# Fitting a nanobody to a mixed surface on cardiac myosin light chain-1

This site on cardiac myosin light chain-1 from *Callorhinchus milii* posed a mixed chemical problem. Its helices presented hydrophobic side chains beside acidic ones, next to a polar, charged loop. A binder had to cover the greasy surface without stranding the charges around it.

Target sequence: MCDVLCVCVCEFKEAFALFDRTPSNEMKITVGQCGDVIRALGQNPTNAEVMKLLDKPTPEEMNMKMLDFETFLPMLQHISRSKDQG

Starting nanobody (VHH): QVQLVESGGGSVQPGGSLRLSCVVSGYSFTIKKSGWFRQVPGKGLEWVSGIYWDNGRPYYADSVKGRFTISQDNAKNTVYLQMNSLKPEDTAMYYCAANVTDDEPDDGELYWGKGTQVTVSS

Predicted starting complex, target first:
């Protein structure tokens, strides 16, 4: 069903939009939301995997630092590829 | 603060239809976006559909396009999912989600309902 890269990316972007906190729909989430969004898109990373992916952000960065979709997408893809190694 | 309650789930034969409802309630909130996710036991969540509440623009996963319709009723703080031409693979627990703003939206949270079961079997 979602085997065409462009189609899959569009779906991920639409789901990501549900988490966008910005008043002007800038398509940005906080670093702290990253794990929640990954899980909402069908992955089940541990909290440790998420923290490693984000390069161990400080508690301040978790609440204040923003990620756009273009930065988030490779993180999701990395988690997805890790689950395929079995 | 904000609560979401789904209803409308049930059992139906392939080709049938169901309409899910999700009522958002709480103190001093504004819904920006809402949507539906689903989950089969033992699998991860799957995004199904979303809608922007400012203009009513809907979005769908490819697996449900042409069969499902999301809509909202701003006066009732309710989002709907009309599910037509249901298939066995649509069997899942369906969760409503809403991105809301209020005076205290510190986490930018997406609020979730408890889910309503949809079962499609012959």
């Amino acid at each position: 069903m979602c085997d065409v890269l462009c189609v899959c990316v569009c779906e991920f972007k639409e789901a990501f939009a549900l988490f966008d906190r910005t008043p002007s729909n800038e398509m940005k989430i906080t670093v702290g939301q990253c794990g929640d969004v990954i899980r909402a898109l069908g992955q089940n990373p541990t909290n440790a995997e998420v923290m490693k992916l984000l390069d161990k952000p400080t508690p301040e960065e978790m609440n204040m630092k923003m990620l756009d979709f273009e930065t988030f997408l490779p993180m999701l893809q990395h988690i997805s590829r890790s689950k395929d190694q079995g | 603060q904000v609560q979401l309650v789904e209803s409308g789930g049930g059992s139906v034969q392939p080709g049938g239809s169901l309409r899910l409802s999700c009522v958002v309630s709480g103190y001093s909130f504004t819904i920006k976006k809402s949507g539906w996710f689903r989950q089969v036991p033992g699998k991860g969540l799957e995004w199904v559909s979303g809608i922007y509440w400012d203009n009513g623009r809907p979005y769908y996963a490819d697996s449900v396009k042409g069969r499902f319709t999301i809509s909202q009723d701003n006066a009732k703080n309710t989002v709907y999912l009309q599910m037509n031409s249901l298939k066995p693979e649509d069997t899942a627990m369906y969760y409503c989600a809403a991105n809301v703003t209020d005076d205290e939206p510190d986490d930018g949270e997406l609020y979730w309902g408890k889910g309503t079961q949809v079962t499609v079997s012959s």

Residues are numbered sequentially along each chain, not by an antibody scheme. Every structure and effect here was predicted, and none was measured.

Initially, the binder's Phe37, Leu45 and Trp47 lay against the target's helices, Leu110 covered target Leu18 and Phe19, and Lys32, Lys33 and Asn99 bonded to the target's loop. Each step mutated the incumbent, the best binder so far.

## Step 1

Lys32Glu + Tyr52Ser + Asp106Ile + Leu110Pro was predicted to diminish binding sharply. No reliable pose emerged. The mutations replaced both the lysine bonded to the target's Thr22 backbone and the leucine covering its Leu18 and Phe19, so blame could not be assigned.

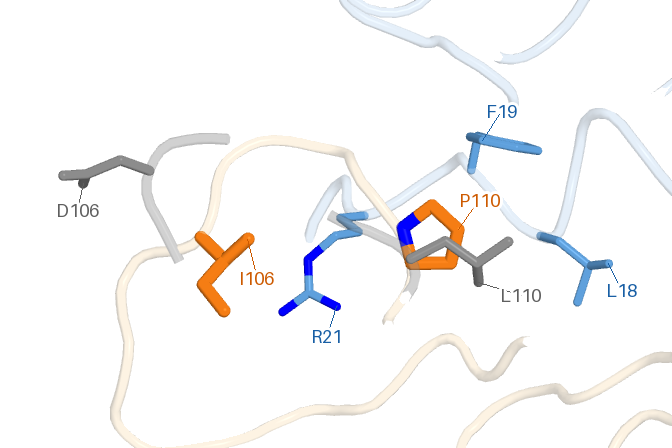
Leu110Pro and Asp106Ile near target Leu18, Phe19 and Arg21, with old side chains gray, new ones orange and target residues blue. These views use one predicted model apiece and draw its polar contacts as dashes; the text follows the consensus of the predictions, so the two can differ.

## Step 2

A large drop in binding was predicted for Lys32Thr + Gly108Asp, which left the pose uncertain. Threonine may have been too short to reach the target's Thr22 backbone, or aspartate may have disturbed CDR3 where glycine had grazed target Arg21.

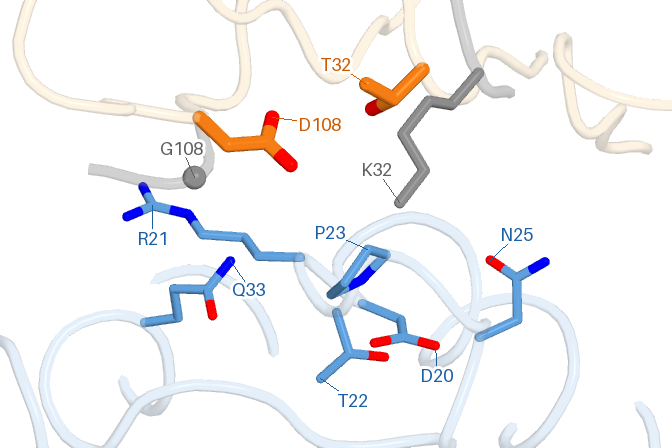
Gly108Asp and Lys32Thr beside the target's Asp20 to Pro23.

## Step 3

Lys32Phe + Lys33Tyr + Asn99Leu + Leu110Met was predicted to diminish binding greatly, with no dependable pose. The first three mutations removed side chains that had bonded to the target's Leu18, Asp20 and Thr22, probably a poor trade against such polar partners.

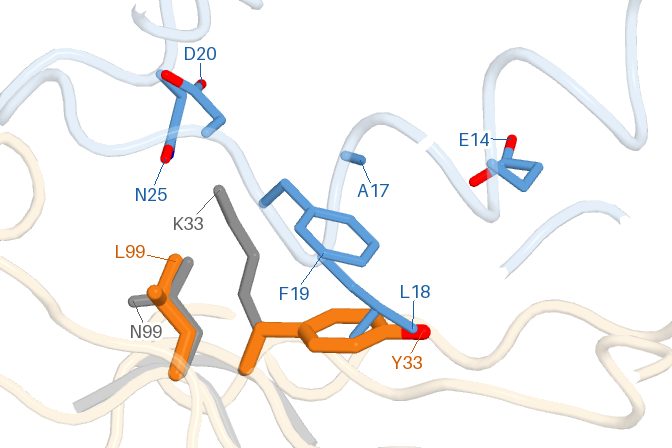
Lys33Tyr and Asn99Leu overlaid on the earlier pose, near target Leu18 and Asp20.

## Step 4

Tyr52Leu alone was predicted to diminish binding. This CDR2 tyrosine had only brushed target Ala17, yet the pose became unreliable without it. So faint a contact did not explain the loss.

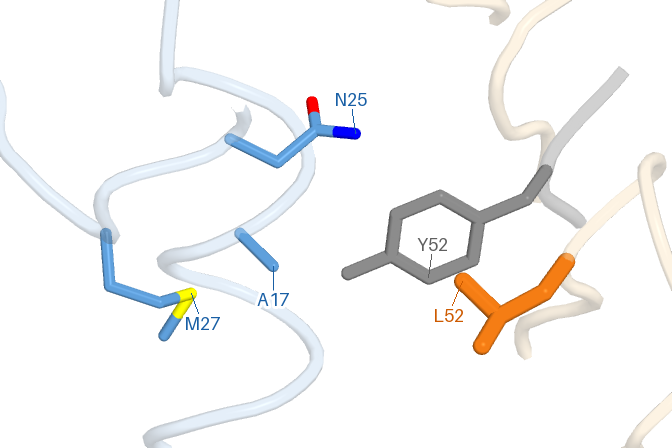
Tyr52Leu near target Ala17, Asn25 and Met27.

## Step 5

Lys32Arg was predicted to boost binding and became the incumbent. In CDR1, lysine had hydrogen-bonded to the target's Thr22 backbone. Arginine kept that bond, added others to the target's Asp20 backbone and Asn25, and rested against its Pro23. The guanidinium group, with several donors, apparently suited a loop rich in acceptors.

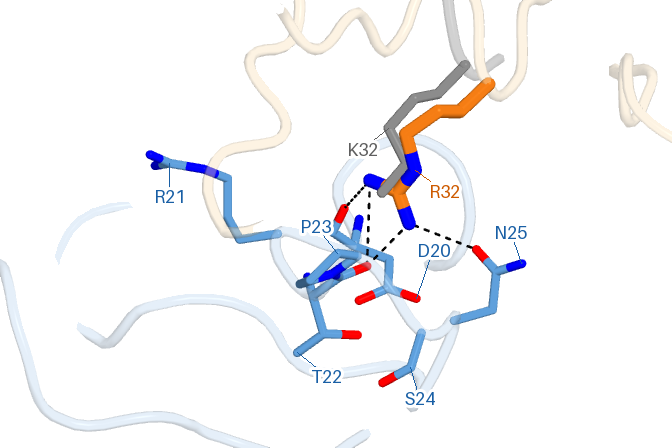
Lys32Arg beside the target loop from Asp20 to Asn25.

## Step 6

Pro105Val left predicted binding essentially unchanged and was not kept. Neither side chain at this CDR3 position made lasting contact with the target.

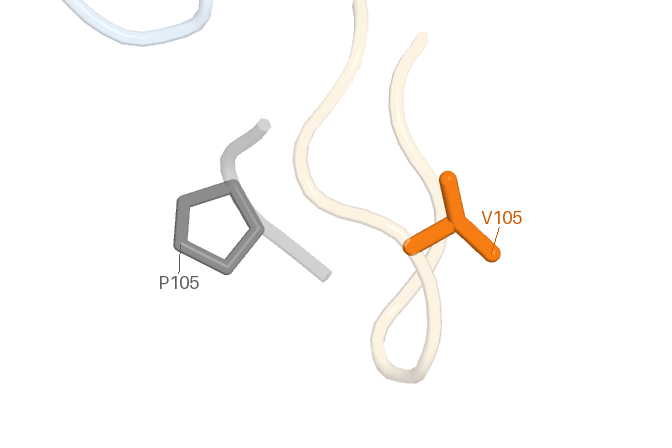
Pro105Val with the old binder overlaid on the new pose, and no target residue close enough to draw.

## Step 7

Asp107Tyr + Leu110Arg was predicted to diminish binding severely. No trustworthy pose remained. The pair gave up a salt bridge to target Arg21 and put a charge where leucine had covered target Leu18 and Phe19; either could have been costly.

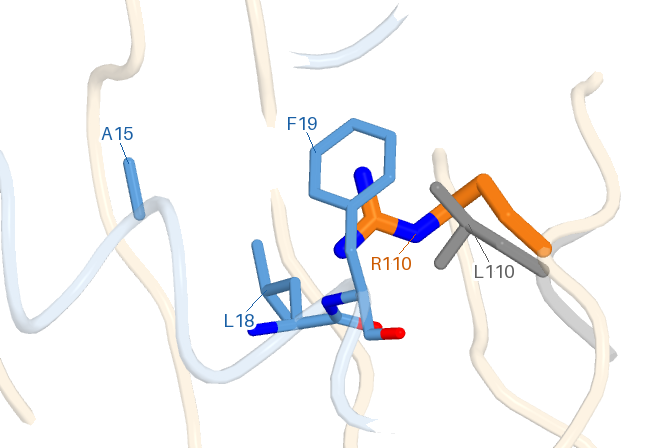
Leu110Arg overlaid on the earlier pose, near target Ala15, Leu18 and Phe19.

## Step 8

A boost in binding was predicted for Tyr59Ser, which was carried forward. The CDR2 tyrosine had simply leaned on target Glu14. Serine kept that contact and added a hydrogen bond, while the binder's Arg57 gained a salt bridge to the same glutamate. Removing the ring plausibly let polar partners reach the carboxylate.

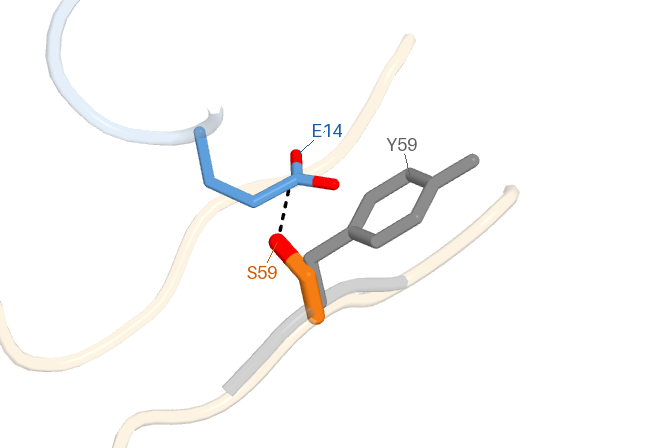
Tyr59Ser beside target Glu14.

## Step 9

Asp107Tyr + Leu110Phe was predicted to boost binding, giving a new incumbent. Phenylalanine took over leucine's contacts with target Leu18 and Phe19. Asp107 had by now only grazed target Arg21, and its replacement settled against target Pro23, which the binder's Arg32 released. The binder's Glu109 also gained a salt bridge to Arg21. Since Tyr107 was tolerated here, Arg110 was the likelier culprit in step 7.

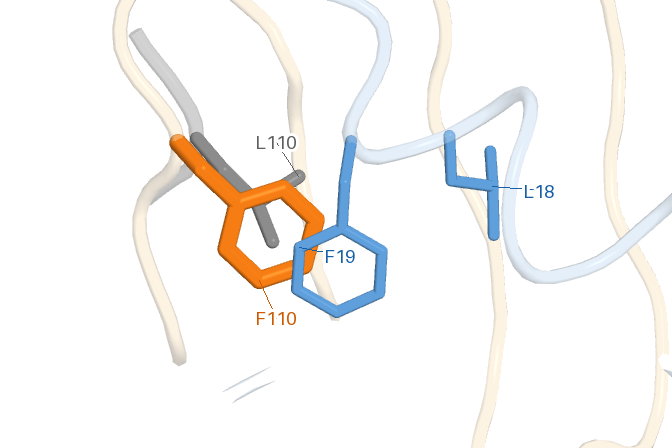
Leu110Phe against target Leu18 and Phe19.

## Step 10

Arg32Asp + Glu109Asp made no clear difference to predicted binding, and the incumbent stayed. Asp109 preserved the salt bridge to target Arg21, but Asp32 lost the bonds to target Thr22 and Asn25. The binder's Lys33 and Ser59 shed polar contacts too. The contacts did not explain why this cost so little.

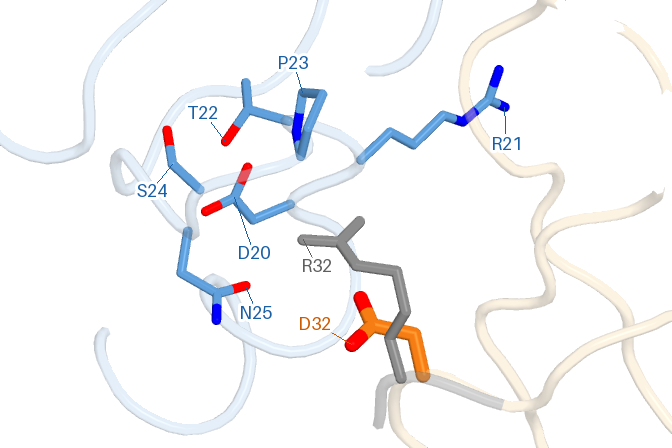
Arg32Asp beside the target's Asp20 to Asn25.

## Step 11

On its own, Gly35Tyr was predicted to diminish binding drastically. No convincing pose was found. The glycine had just touched target Leu18, suggesting that there was little room for a side chain.

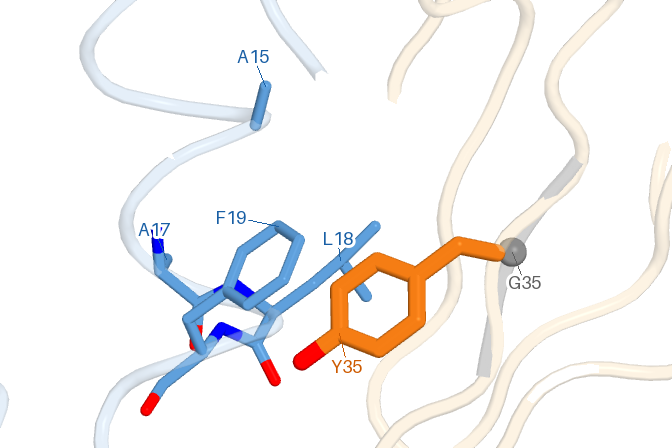
Gly35Tyr overlaid on the earlier pose, near target Ala15, Leu18 and Phe19.

## Step 12

Predicted binding fell steeply with Arg32Gln + Gly35Arg + Gly50Lys + Gly108Gln, and the pose was again unresolved. Crowding at binder position 35 may have sufficed, but the mutations also replaced the arginine bonded to the target's loop and a glycine whose backbone had held target Arg21.

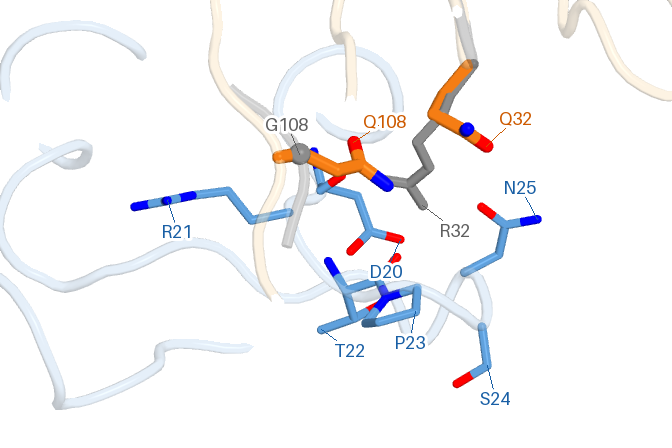
Arg32Gln and Gly108Gln overlaid on the earlier pose, beside the target's Asp20 to Asn25.

## Step 13

Arg32Leu + Ser59Tyr + Asp106Asn + Phe110Val was predicted to diminish binding. Leu32 lost hold of the target's loop, Tyr59 gave up the hydrogen bond to target Glu14, and the smaller Val110 reached target Phe19 but not Leu18. New contacts from the binder's Asn99, Tyr107 and Trp112 evidently did not compensate.

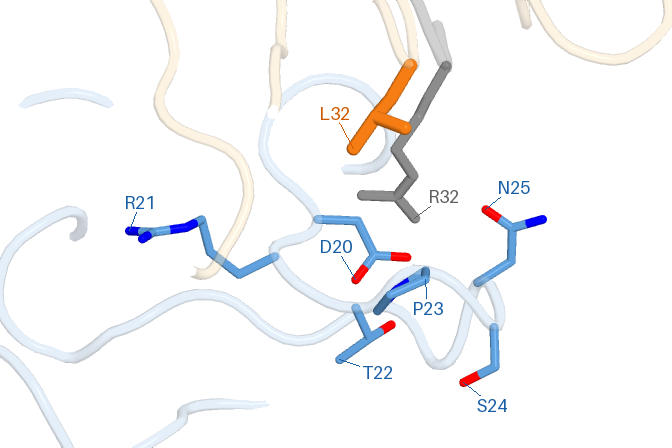
Arg32Leu beside the target's Asp20 to Asn25.

## Step 14

Diminished binding was also predicted for Ser34Gly + Arg57Lys + Ser59Tyr + Phe110Leu. Leu110 still covered target Leu18 and Phe19, but target Glu14 lost both its salt bridge and its hydrogen bond, and the binder's Glu109 let go of target Arg21. These polar losses seemed the likelier cause.

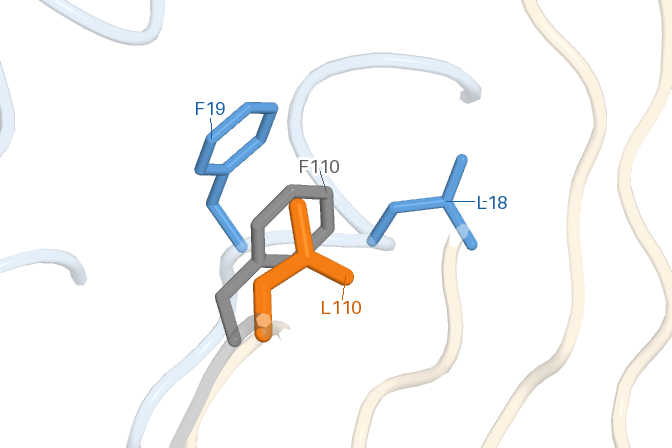
Phe110Leu against target Leu18 and Phe19.

## Step 15

Arg32Lys + Tyr52Leu + Asp106Thr + Phe110Tyr was predicted to diminish binding markedly. Lys32 held the target's Thr22 backbone but missed its Asn25, and Leu52 made no lasting contact. Tyr110 stayed on target Phe19 and bonded to target Asp36 but left Leu18. Two of the mutations had looked unfavorable earlier, so the added hydroxyl could not be singled out.

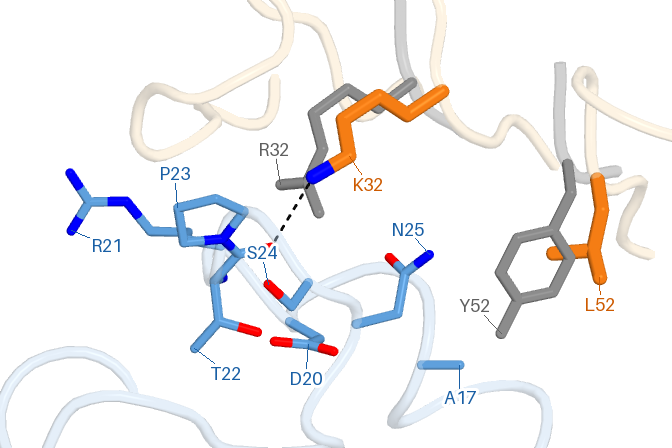
Arg32Lys and Tyr52Leu near target Ala17 and the loop from Asp20 to Asn25.

## Step 16

With Ser34Val + Gly35Ile + Tyr52Leu + Asp106Ile, predicted binding dropped heavily and no credible pose survived. All four original residues had touched the target only lightly. Filling binder position 35 and removing Tyr52, each unfavorable alone before, probably mattered most.

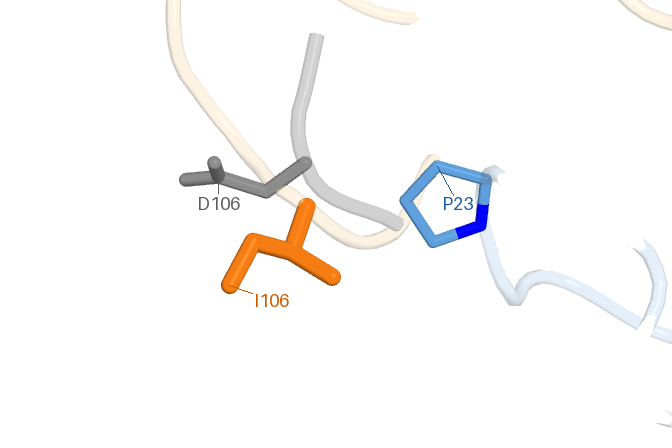
Asp106Ile near target Pro23.

## Step 17

Arg32Tyr + Asp106Ile was predicted to diminish binding. Tyr32 traded hydrogen bonds to target Thr22 and Asn25 for contact with target Pro23, which the binder's Tyr107 vacated. Like aspartate, Ile106 only skimmed that proline, so the pair seemed to add little cover in return.

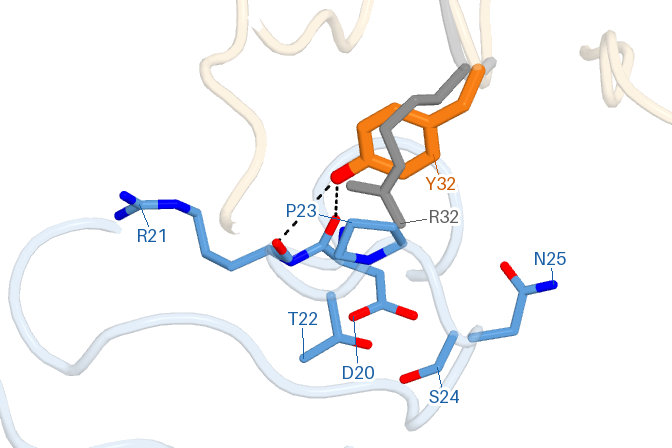
Arg32Tyr beside the target's Asp20 to Asn25.

## Step 18

Ala97Phe + Tyr107Arg + Gly108Pro + Phe110Ile was predicted to boost binding and was kept. Phe97 reached target Leu18 and Phe19, where alanine had made no lasting contact. Ile110 shifted to target Phe19 and Arg21, and the binder's Trp112 joined it on Phe19. Pro108 lay against Arg21 and retained one backbone hydrogen bond to it, while Arg107 lost tyrosine's contact with target Pro23.

Better hydrophobic cover plausibly outweighed the loss of the binder's Lys33 salt bridge and Ser59 hydrogen bond, though no mutation could be credited alone.

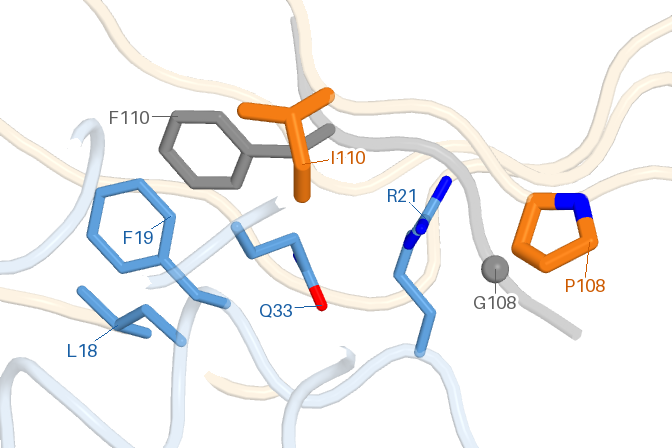
Phe110Ile and Gly108Pro near target Leu18, Phe19 and Arg21.

## The final design

Step 18 gave the best design, carrying Lys32Arg + Tyr59Ser + Ala97Phe + Asp107Arg + Gly108Pro + Leu110Ile. It was predicted to bind far better than the start, with a confidently modelled interface.

Final sequence: QVQLVESGGGSVQPGGSLRLSCVVSGYSFTIRKSGWFRQVPGKGLEWVSGIYWDNGRPSYADSVKGRFTISQDNAKNTVYLQMNSLKPEDTAMYYCFANVTDDEPDRPEIYWGKGTQVTVSS

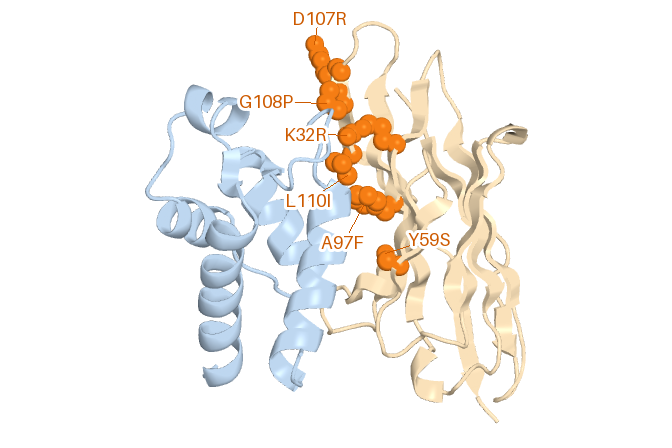
The final complex, with the target pale blue, the binder pale orange and side chains differing from the start as orange spheres.

## What this target wants

The predictions favored hydrophobic cover for the target's Leu18 and Phe19, supplied by the binder's Phe37, Phe97, Ile110 and Trp112. Framework Leu45 and Trp47 extended the contact along the helices throughout, although they were never varied.

Around that patch, the predictions favored polar partners. The binder's Arg32, Lys33 and Asn99 offered hydrogen bonds to the backbone of the target's loop, with Pro108 against target Arg21. Arginine beat lysine at position 32, though the neutral result with aspartate suggested it was not indispensable. At target Glu14, the preferred arrangement was a small Ser59 beside a salt-bridging Arg57.

The predictions argued against enlarging the binder's Gly35 or replacing Tyr52 with leucine. Less certainly, since these came with other mutations, they disfavored a charge at position 110 and hydrophobic side chains at position 32.